# Substitutions in a minibinder against a gammaproteobacterial DUF2789 domain-containing protein

Target, DUF2789 domain-containing protein: METFQHNLKSLFSQLGLNNTQEYIEQFIAEHRLTEKQSIFDADFWHPAQKQFLRESHDQDSDWCEVVNEFDVLLRARTLSPSE

Starting binder: SPEEEARRRHIRRTAALAYPLAKSVQKTLRAGRATEKIVRDFLETFRGIAGLAGDEELYEEARREVEGEKSPLEKARAVRKHSWKLLRRLAALQ

Co-folded model of the target and the binder:
């Protein structure tokens, strides 16, 4: 059984990105999505990355759940220190 | 503030109910086991969770899309779509 963290690293590899935990955490922190933004149309993707994400989501594949969970992570607010 | 902490706790608890639904729908789709009864049960569960979130409009959107599909497979895909939409909205409110 693969964990979400393992599957997220695999997703980053498929996107042609660095897949270290540090890179993934930084990516999520730097690329936030608002409620109205679509993960599939975000400005920080190259066209090939957008196509992969759309195809992965449109199929009932193993990637569908990973992409959906990643989408949720890109919208979660970061807790502010002591505020 | 205590009010903001209570709101965040409610959002987290609501999301904790929505994640198992989204995962159950995905499992059903992967197994090819969607039936009219299973979809009805999923949609009823989604209605309760959307109600907790105060998002009855999202439930109505989901219901209409489910009713518009002809096969249990496509109906289950509609429930999956709206379950993740709810989770995205809850995440944005945290």
């Amino acid at each position: 059984m693969e964990t979400f963290q393992h599957n997220l690293k695999s997703l980053f590899s498929q996107l042609g990105l660095n897949n270290t935990q540090e890179y993934i955490e930084q990516f999520i922190a730097e690329h936030r999505l608002t409620e109205k933004q679509s993960i599939f149309d975000a400005d920080f993707w190259h066209p090939a990355q957008k196509q992969f994400l759309r195809e992965s989501h449109d199929q009932d594949s193993d990637w569908c759940e990973v992409v959906n969970e990643f989408d949720v992570l890109l919208r979660a607010r970061t807790l502010s220190p002591s505020e | 503030s205590p009010e903001e902490e209570a709101r965040r706790r409610h959002i987290r608890r609501t999301a904790a109910l929505a994640y198992p639904l989204a995962k159950s729908v995905q499992k059903t789709l992967r197994a090819g086991r969607a039936t009219e009864k299973i979809v009805r049960d999923f949609l009823e569960t989604f209605r309760g969770i959307a109600g907790l979130a105060g998002d009855e409009e999202l439930y109505e959107e989901a219901r209409r899309e489910v009713e518009g599909e002809k096969s249990p497979l496509e109906k289950a895909r509609a429930v999956r779509k709206h379950s993740w939409k709810l989770l995205r909205r809850l995440a944005a409110l945290q």

All structures and binding outcomes described here are computed predictions, not measurements.

## Trial 1: L to F at position 87

Think of L to F at position 87 as a large downgrade to predicted binding against the reference (the best design so far, here the starting binder). Binder L87, in helix 4, only grazes target V72, and the variant cannot be placed on the target with confidence. The site may lack room for an aromatic ring. L87 stays.

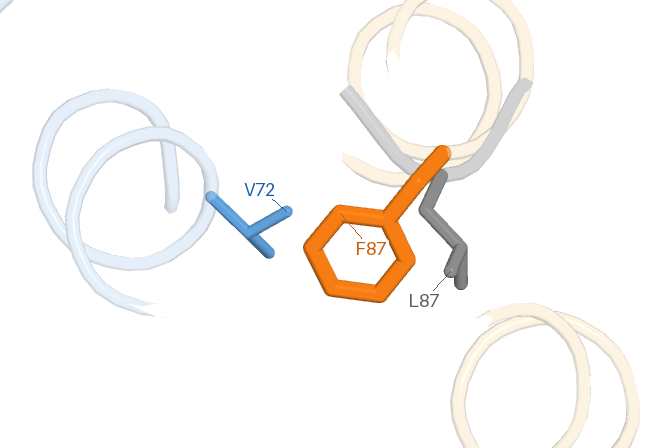
L to F at position 87, overlaid on the reference pose, with the old side chain gray, the new one orange and target V72 blue. Only one of the repeated predictions is pictured each time, with dashes for its possible hydrogen bonds; the text goes by what most predictions agree on, which may be fewer bonds.

## Trial 2: Q to H at position 26

The binder with Q to H at position 26 is predicted to outbind the reference. In helix 1, binder Q26 brushes target D60, S61, C64 and E65, whereas H26 packs against D60, C64 and E65. Binder R30 also gains contact with target S61 and a hydrogen bond to the target D60 backbone. The compact, polar ring plausibly seats this helix more snugly. H26 is carried forward.

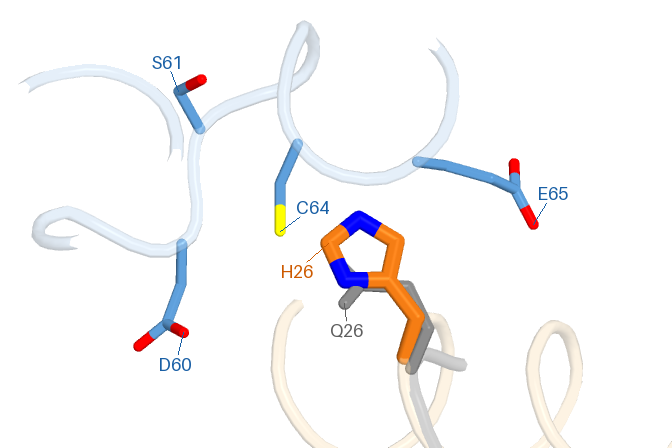
Q to H at position 26, with target D60, S61, C64 and E65.

## Trial 3: W to K at position 84

With W to K at position 84 in place, predicted binding falls sharply. Binder W84, in helix 4, lies against target N68, E69 and V72; the lysine variant yields no reliable complex. Although a positive charge might suit E69, a thin, flexible chain probably cannot replace the broad indole surface. W84 is retained.

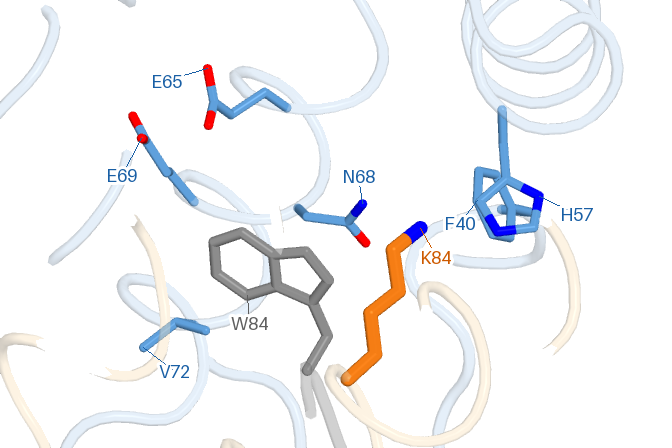
W to K at position 84, overlaid on the reference pose, with target residues including N68, E69 and V72.

## Trial 4: R to E at position 8

Modelling R to E at position 8 suggests much poorer binding to the target. Binder R8, in helix 1, sits near the like charge of target R77, yet reversing its charge leaves no confidently placed complex. The local contacts do not explain this; added negative charge may be unfavorable against a largely acidic target surface. R8 stays.

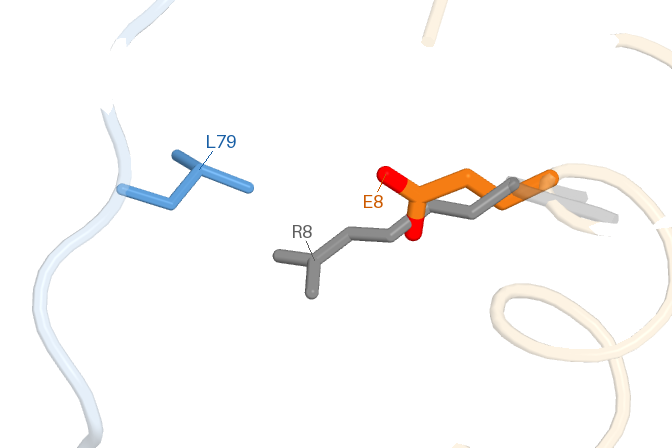
R to E at position 8, overlaid on the reference pose, with target L79.

## Trial 5: K to H at position 23

Predicted target engagement after K to H at position 23 is comparable to the reference. Binder K23, in helix 1, forms a salt bridge with target E69, while H23 rests against target E65 and hydrogen-bonds to it. One interaction appears to offset the other, and K23 is kept.

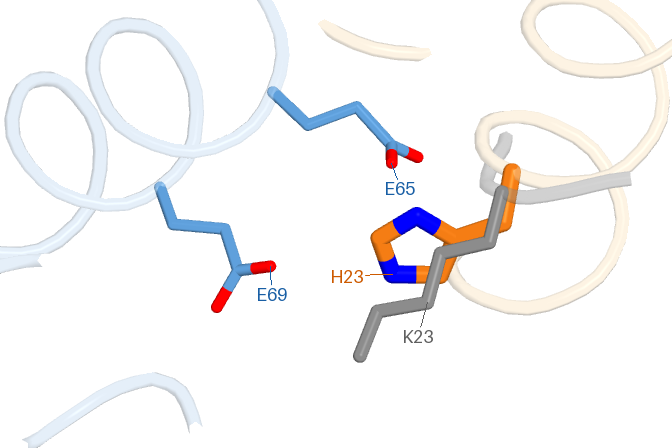
K to H at position 23, with target E65 and E69.

## Trial 6: T to A at position 28

T to A at position 28 amounts to a neutral substitution for predicted binding. Neither side chain at this helix 1 position makes a persistent contact with the target, which probably explains the tolerance. The binder keeps T28.

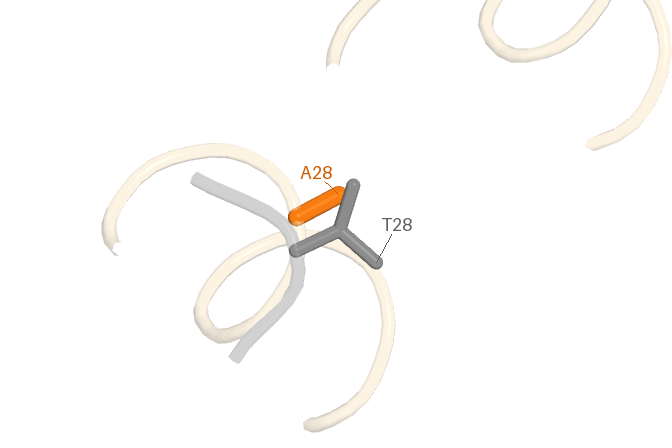
T to A at position 28, with no target residue near enough to draw.

## Trial 7: Y to R at position 19

The binder with Y to R at position 19 is expected to outbind the reference. Binder Y19, in helix 1, only skims target V72, whereas R19 lies along target E69 and forms a salt bridge with it. A long, cationic side chain seems better matched to this acidic stretch of target helix. R19 joins H26 in the reference.

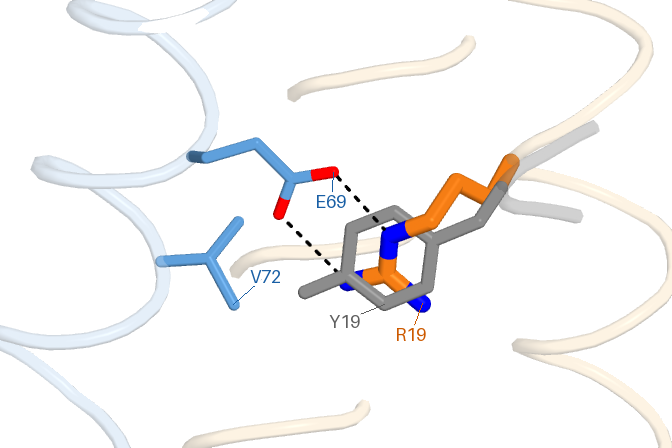
Y to R at position 19, with target E69 and V72.

## Trial 8: H to M at position 26

With H to M at position 26, computed binding drops steeply. Methionine preserves packing against target C64 and E65 but not D60. Elsewhere, binder R19 loses its packing with target E69, binder R30 its hydrogen bond to the target D60 backbone, and binder R89 its salt bridge with target E35. These scattered losses suggest that the histidine helps position the whole binder. H26 stays.

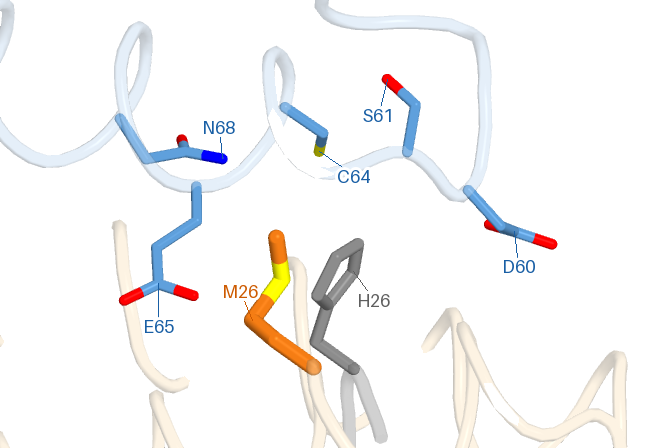
H to M at position 26, with target D60, S61, C64, E65 and N68.

## Trial 9: K to N at position 23

Modelling K to N at position 23 suggests poorer binding. In this reference, binder K23 lightly contacts target E65 and E69; the shorter, neutral N23 grazes only E65. Binder A91 gains a backbone hydrogen bond with target R77, but binder R7 also comes near that positive residue. Losing a charge beside two glutamates may account for the decline. K23 is retained.

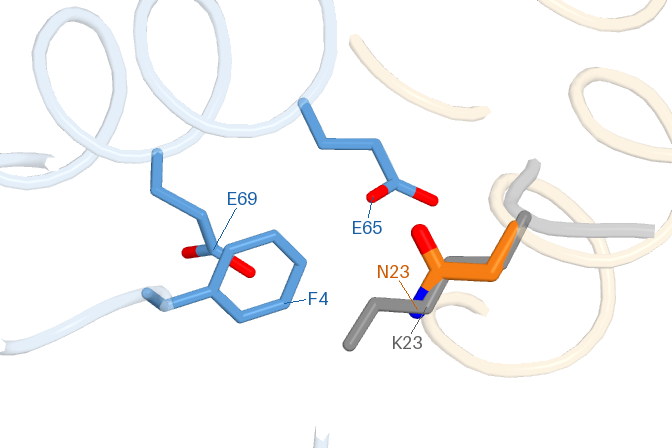
K to N at position 23, with target F4, E65 and E69.

## Trial 10: R to K at position 30

R to K at position 30 leaves predicted target engagement about level with the reference. Both side chains reach from helix 1 to form a salt bridge with target D62, but lysine lacks arginine's hydrogen bond to the target D60 backbone. The charge pair therefore seems the more important interaction. Binder R30 stays.

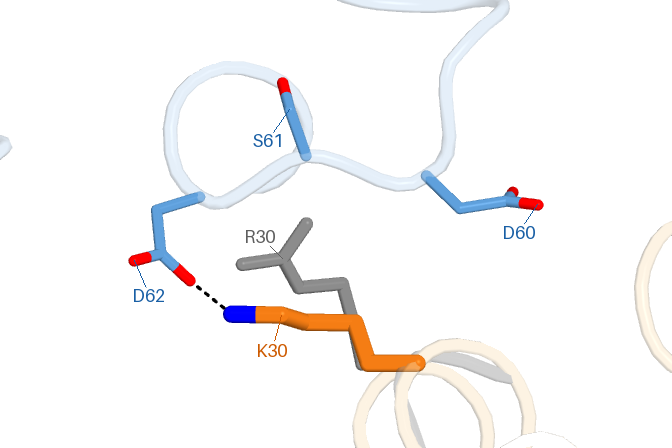
R to K at position 30, with target D60, S61 and D62.

## Trial 11: K to H at position 23, alongside R19

Think of K to H at position 23, now in a binder carrying R19, as neutral for predicted binding. Lysine's glancing contacts with target E65 and E69 give way to packing and a hydrogen bond with E65, and binder A91 gains a backbone hydrogen bond with target R77. These additions may only compensate for the reduced charge. K23 is kept.

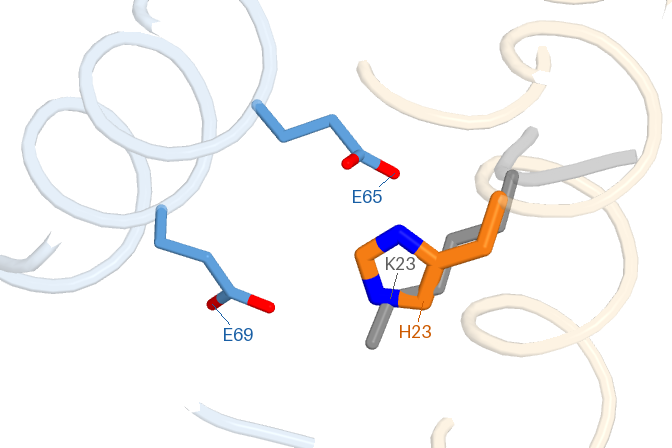
K to H at position 23, with target E65 and E69.

## Trial 12: K to F at position 23

The binder with K to F at position 23 underperforms the reference in predicted binding. Binder F23 presses against target E65 and E69, which lysine only brushes. Covering carboxylates with a nonpolar ring probably costs hydration without supplying a charge or hydrogen bond in return. K23 remains.

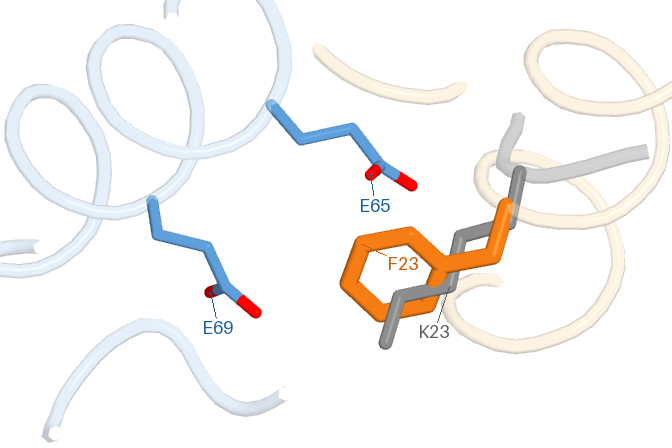
K to F at position 23, with target E65 and E69.

## Trial 13: L to I at position 29

With L to I at position 29 in place, predicted binding rises. Binder L29, in helix 1, scarcely reaches target D60, whereas I29 packs against it. Because the two side chains are isomers, the gain likely reflects shape, with branching nearer the backbone fitting this target loop better. I29 is carried forward with R19 and H26.

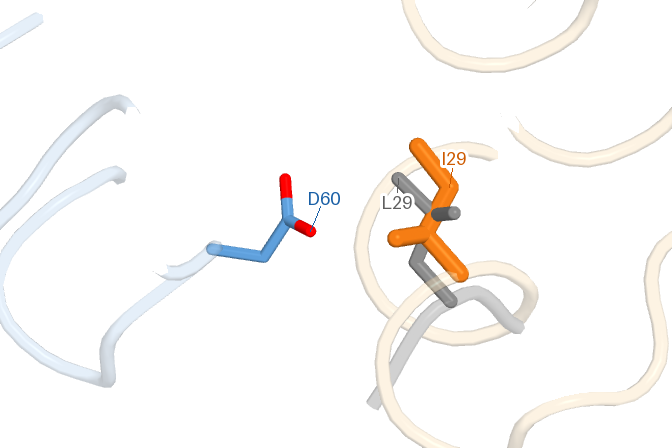
L to I at position 29, with target D60.

## Trial 14: S to I at position 83

Modelling S to I at position 83 suggests essentially unchanged binding. Neither residue at this helix 4 position holds a steady contact with the target. Binder K23 gains a salt bridge with target E65, without evident benefit, and the binder keeps S83.

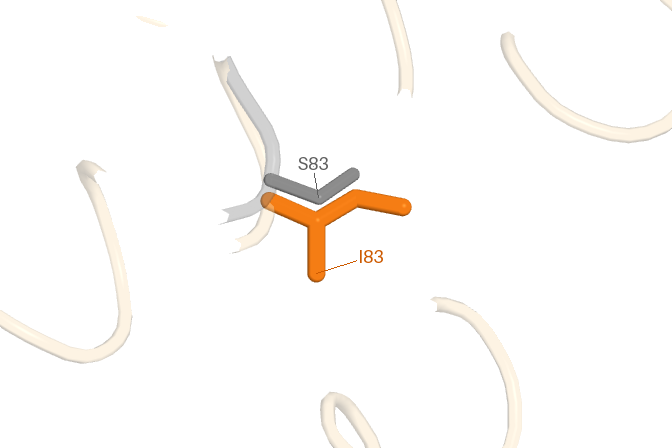
S to I at position 83, with no target residue near enough to draw.

## Trial 15: R to L at position 88

Predicted target engagement is greatly reduced by R to L at position 88. Both side chains pack from helix 4 against target D71, V72 and R75, but only arginine forms a salt bridge with D71. That pairing apparently outweighs any repulsion from nearby target R75, and packing alone does not replace it. Binder R88 stays.

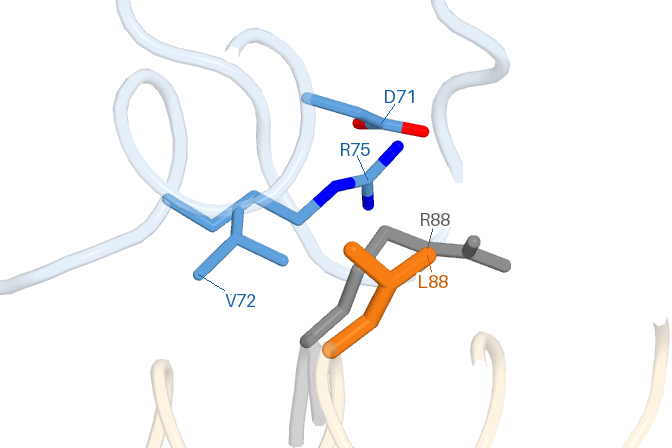
R to L at position 88, with target D71, V72 and R75.

## Trial 16: R to F at position 80

R to F at position 80 is a large downgrade to predicted binding. Binder R80, in helix 4, forms a salt bridge with target D60, while F80 merely skims target C64 and N68. Binder H26 loses its packing with target D60 and E65, and its hydrogen bond moves from the backbone of target S61 to that of D60. A new salt bridge from binder K23 to target E65 does not compensate. R80 seems to support the surrounding contacts and is retained.

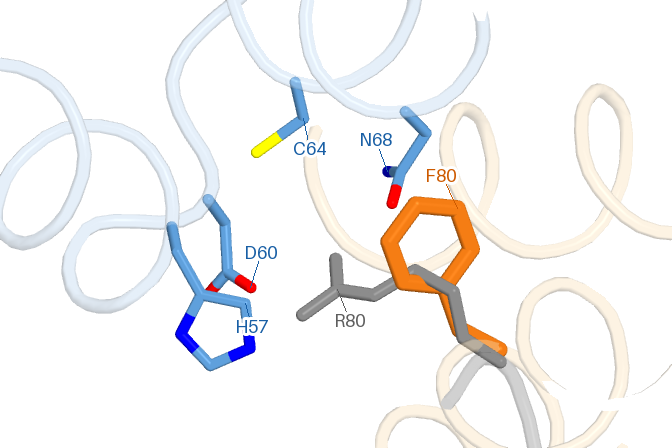
R to F at position 80, with target H57, D60, C64 and N68.

## Trial 17: K to R at position 23

The binder with K to R at position 23 roughly matches the reference in predicted binding. Arginine keeps the packing against target E65 and adds a salt bridge with target E69. The extra bridge may contribute little because binder R19 already pairs with that glutamate. K23 stays.

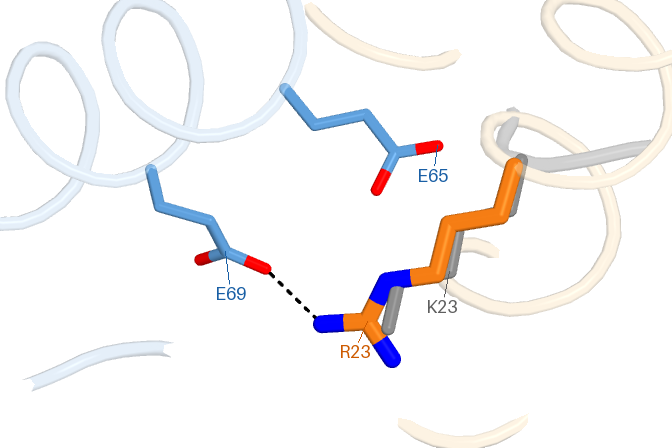
K to R at position 23, with target E65 and E69.

## Trial 18: R to Y at position 19

With R to Y at position 19 restoring the starting residue, predicted binding falls sharply. The packing and salt bridge with target E69 are exchanged for a marginal contact with target V72. This mirrors trial 7 and supports a role for the charge pair. Binder R19 is kept.

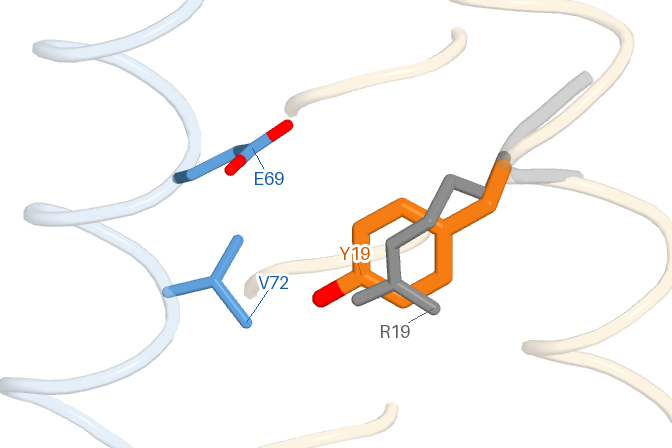
R to Y at position 19, with target E69 and V72.

## Trial 19: R to H at position 8

Modelling R to H at position 8 suggests about the same binding to the target. In this background, neither residue makes a lasting target contact. Together with trial 4, this implies that the position tolerates a largely neutral side chain better than an acidic one. The binder retains R8.

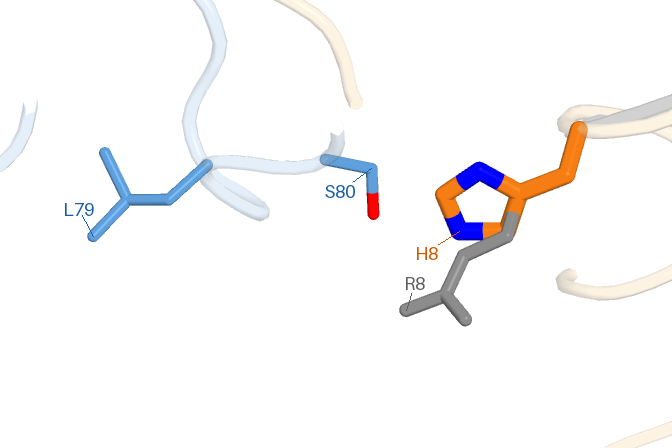
R to H at position 8, with target L79 and S80.

## Final design: Y to R at position 19, Q to H at position 26 and L to I at position 29

The best design overall is: SPEEEARRRHIRRTAALARPLAKSVHKTIRAGRATEKIVRDFLETFRGIAGLAGDEELYEEARREVEGEKSPLEKARAVRKHSWKLLRRLAALQ

With these three helix 1 substitutions, it is predicted to bind far better than the starting binder, and its interface is modelled with confidence.

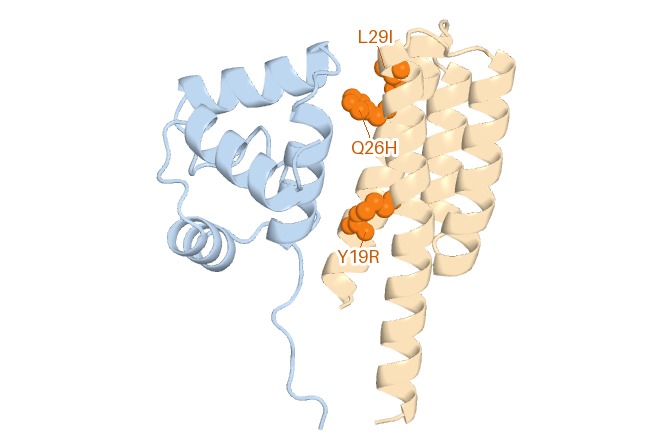
The final complex, with the target pale blue, the binder pale orange and side chains that differ from the start as orange spheres.

The predictions favor a binder that presents positive side chains from helices 1 and 4 to the target's acidic residues. The clearest cases are arginines at binder positions 19, 80 and 88, paired with target E69, D60 and D71, respectively. Either arginine or lysine serves at binder position 30, opposite target D62. Binder R77 and R89 also form salt bridges, with target D60 and E35, although no trial tests them.

Shape matters alongside charge. The favored binder has histidine at position 26 against target D60, C64 and E65, isoleucine at 29 against target D60, and tryptophan at 84 across target N68, E69 and V72. Binder position 23 accepts lysine, arginine or histidine, and positions 28 and 83 tolerate the substitutions tried.

The predictions disfavor replacing the salt-bridging arginines at binder positions 19, 80 and 88 with hydrophobic or aromatic residues, even where packing survives. They also argue against glutamate at position 8, asparagine or phenylalanine at 23, methionine at 26, lysine at 84 and phenylalanine at 87.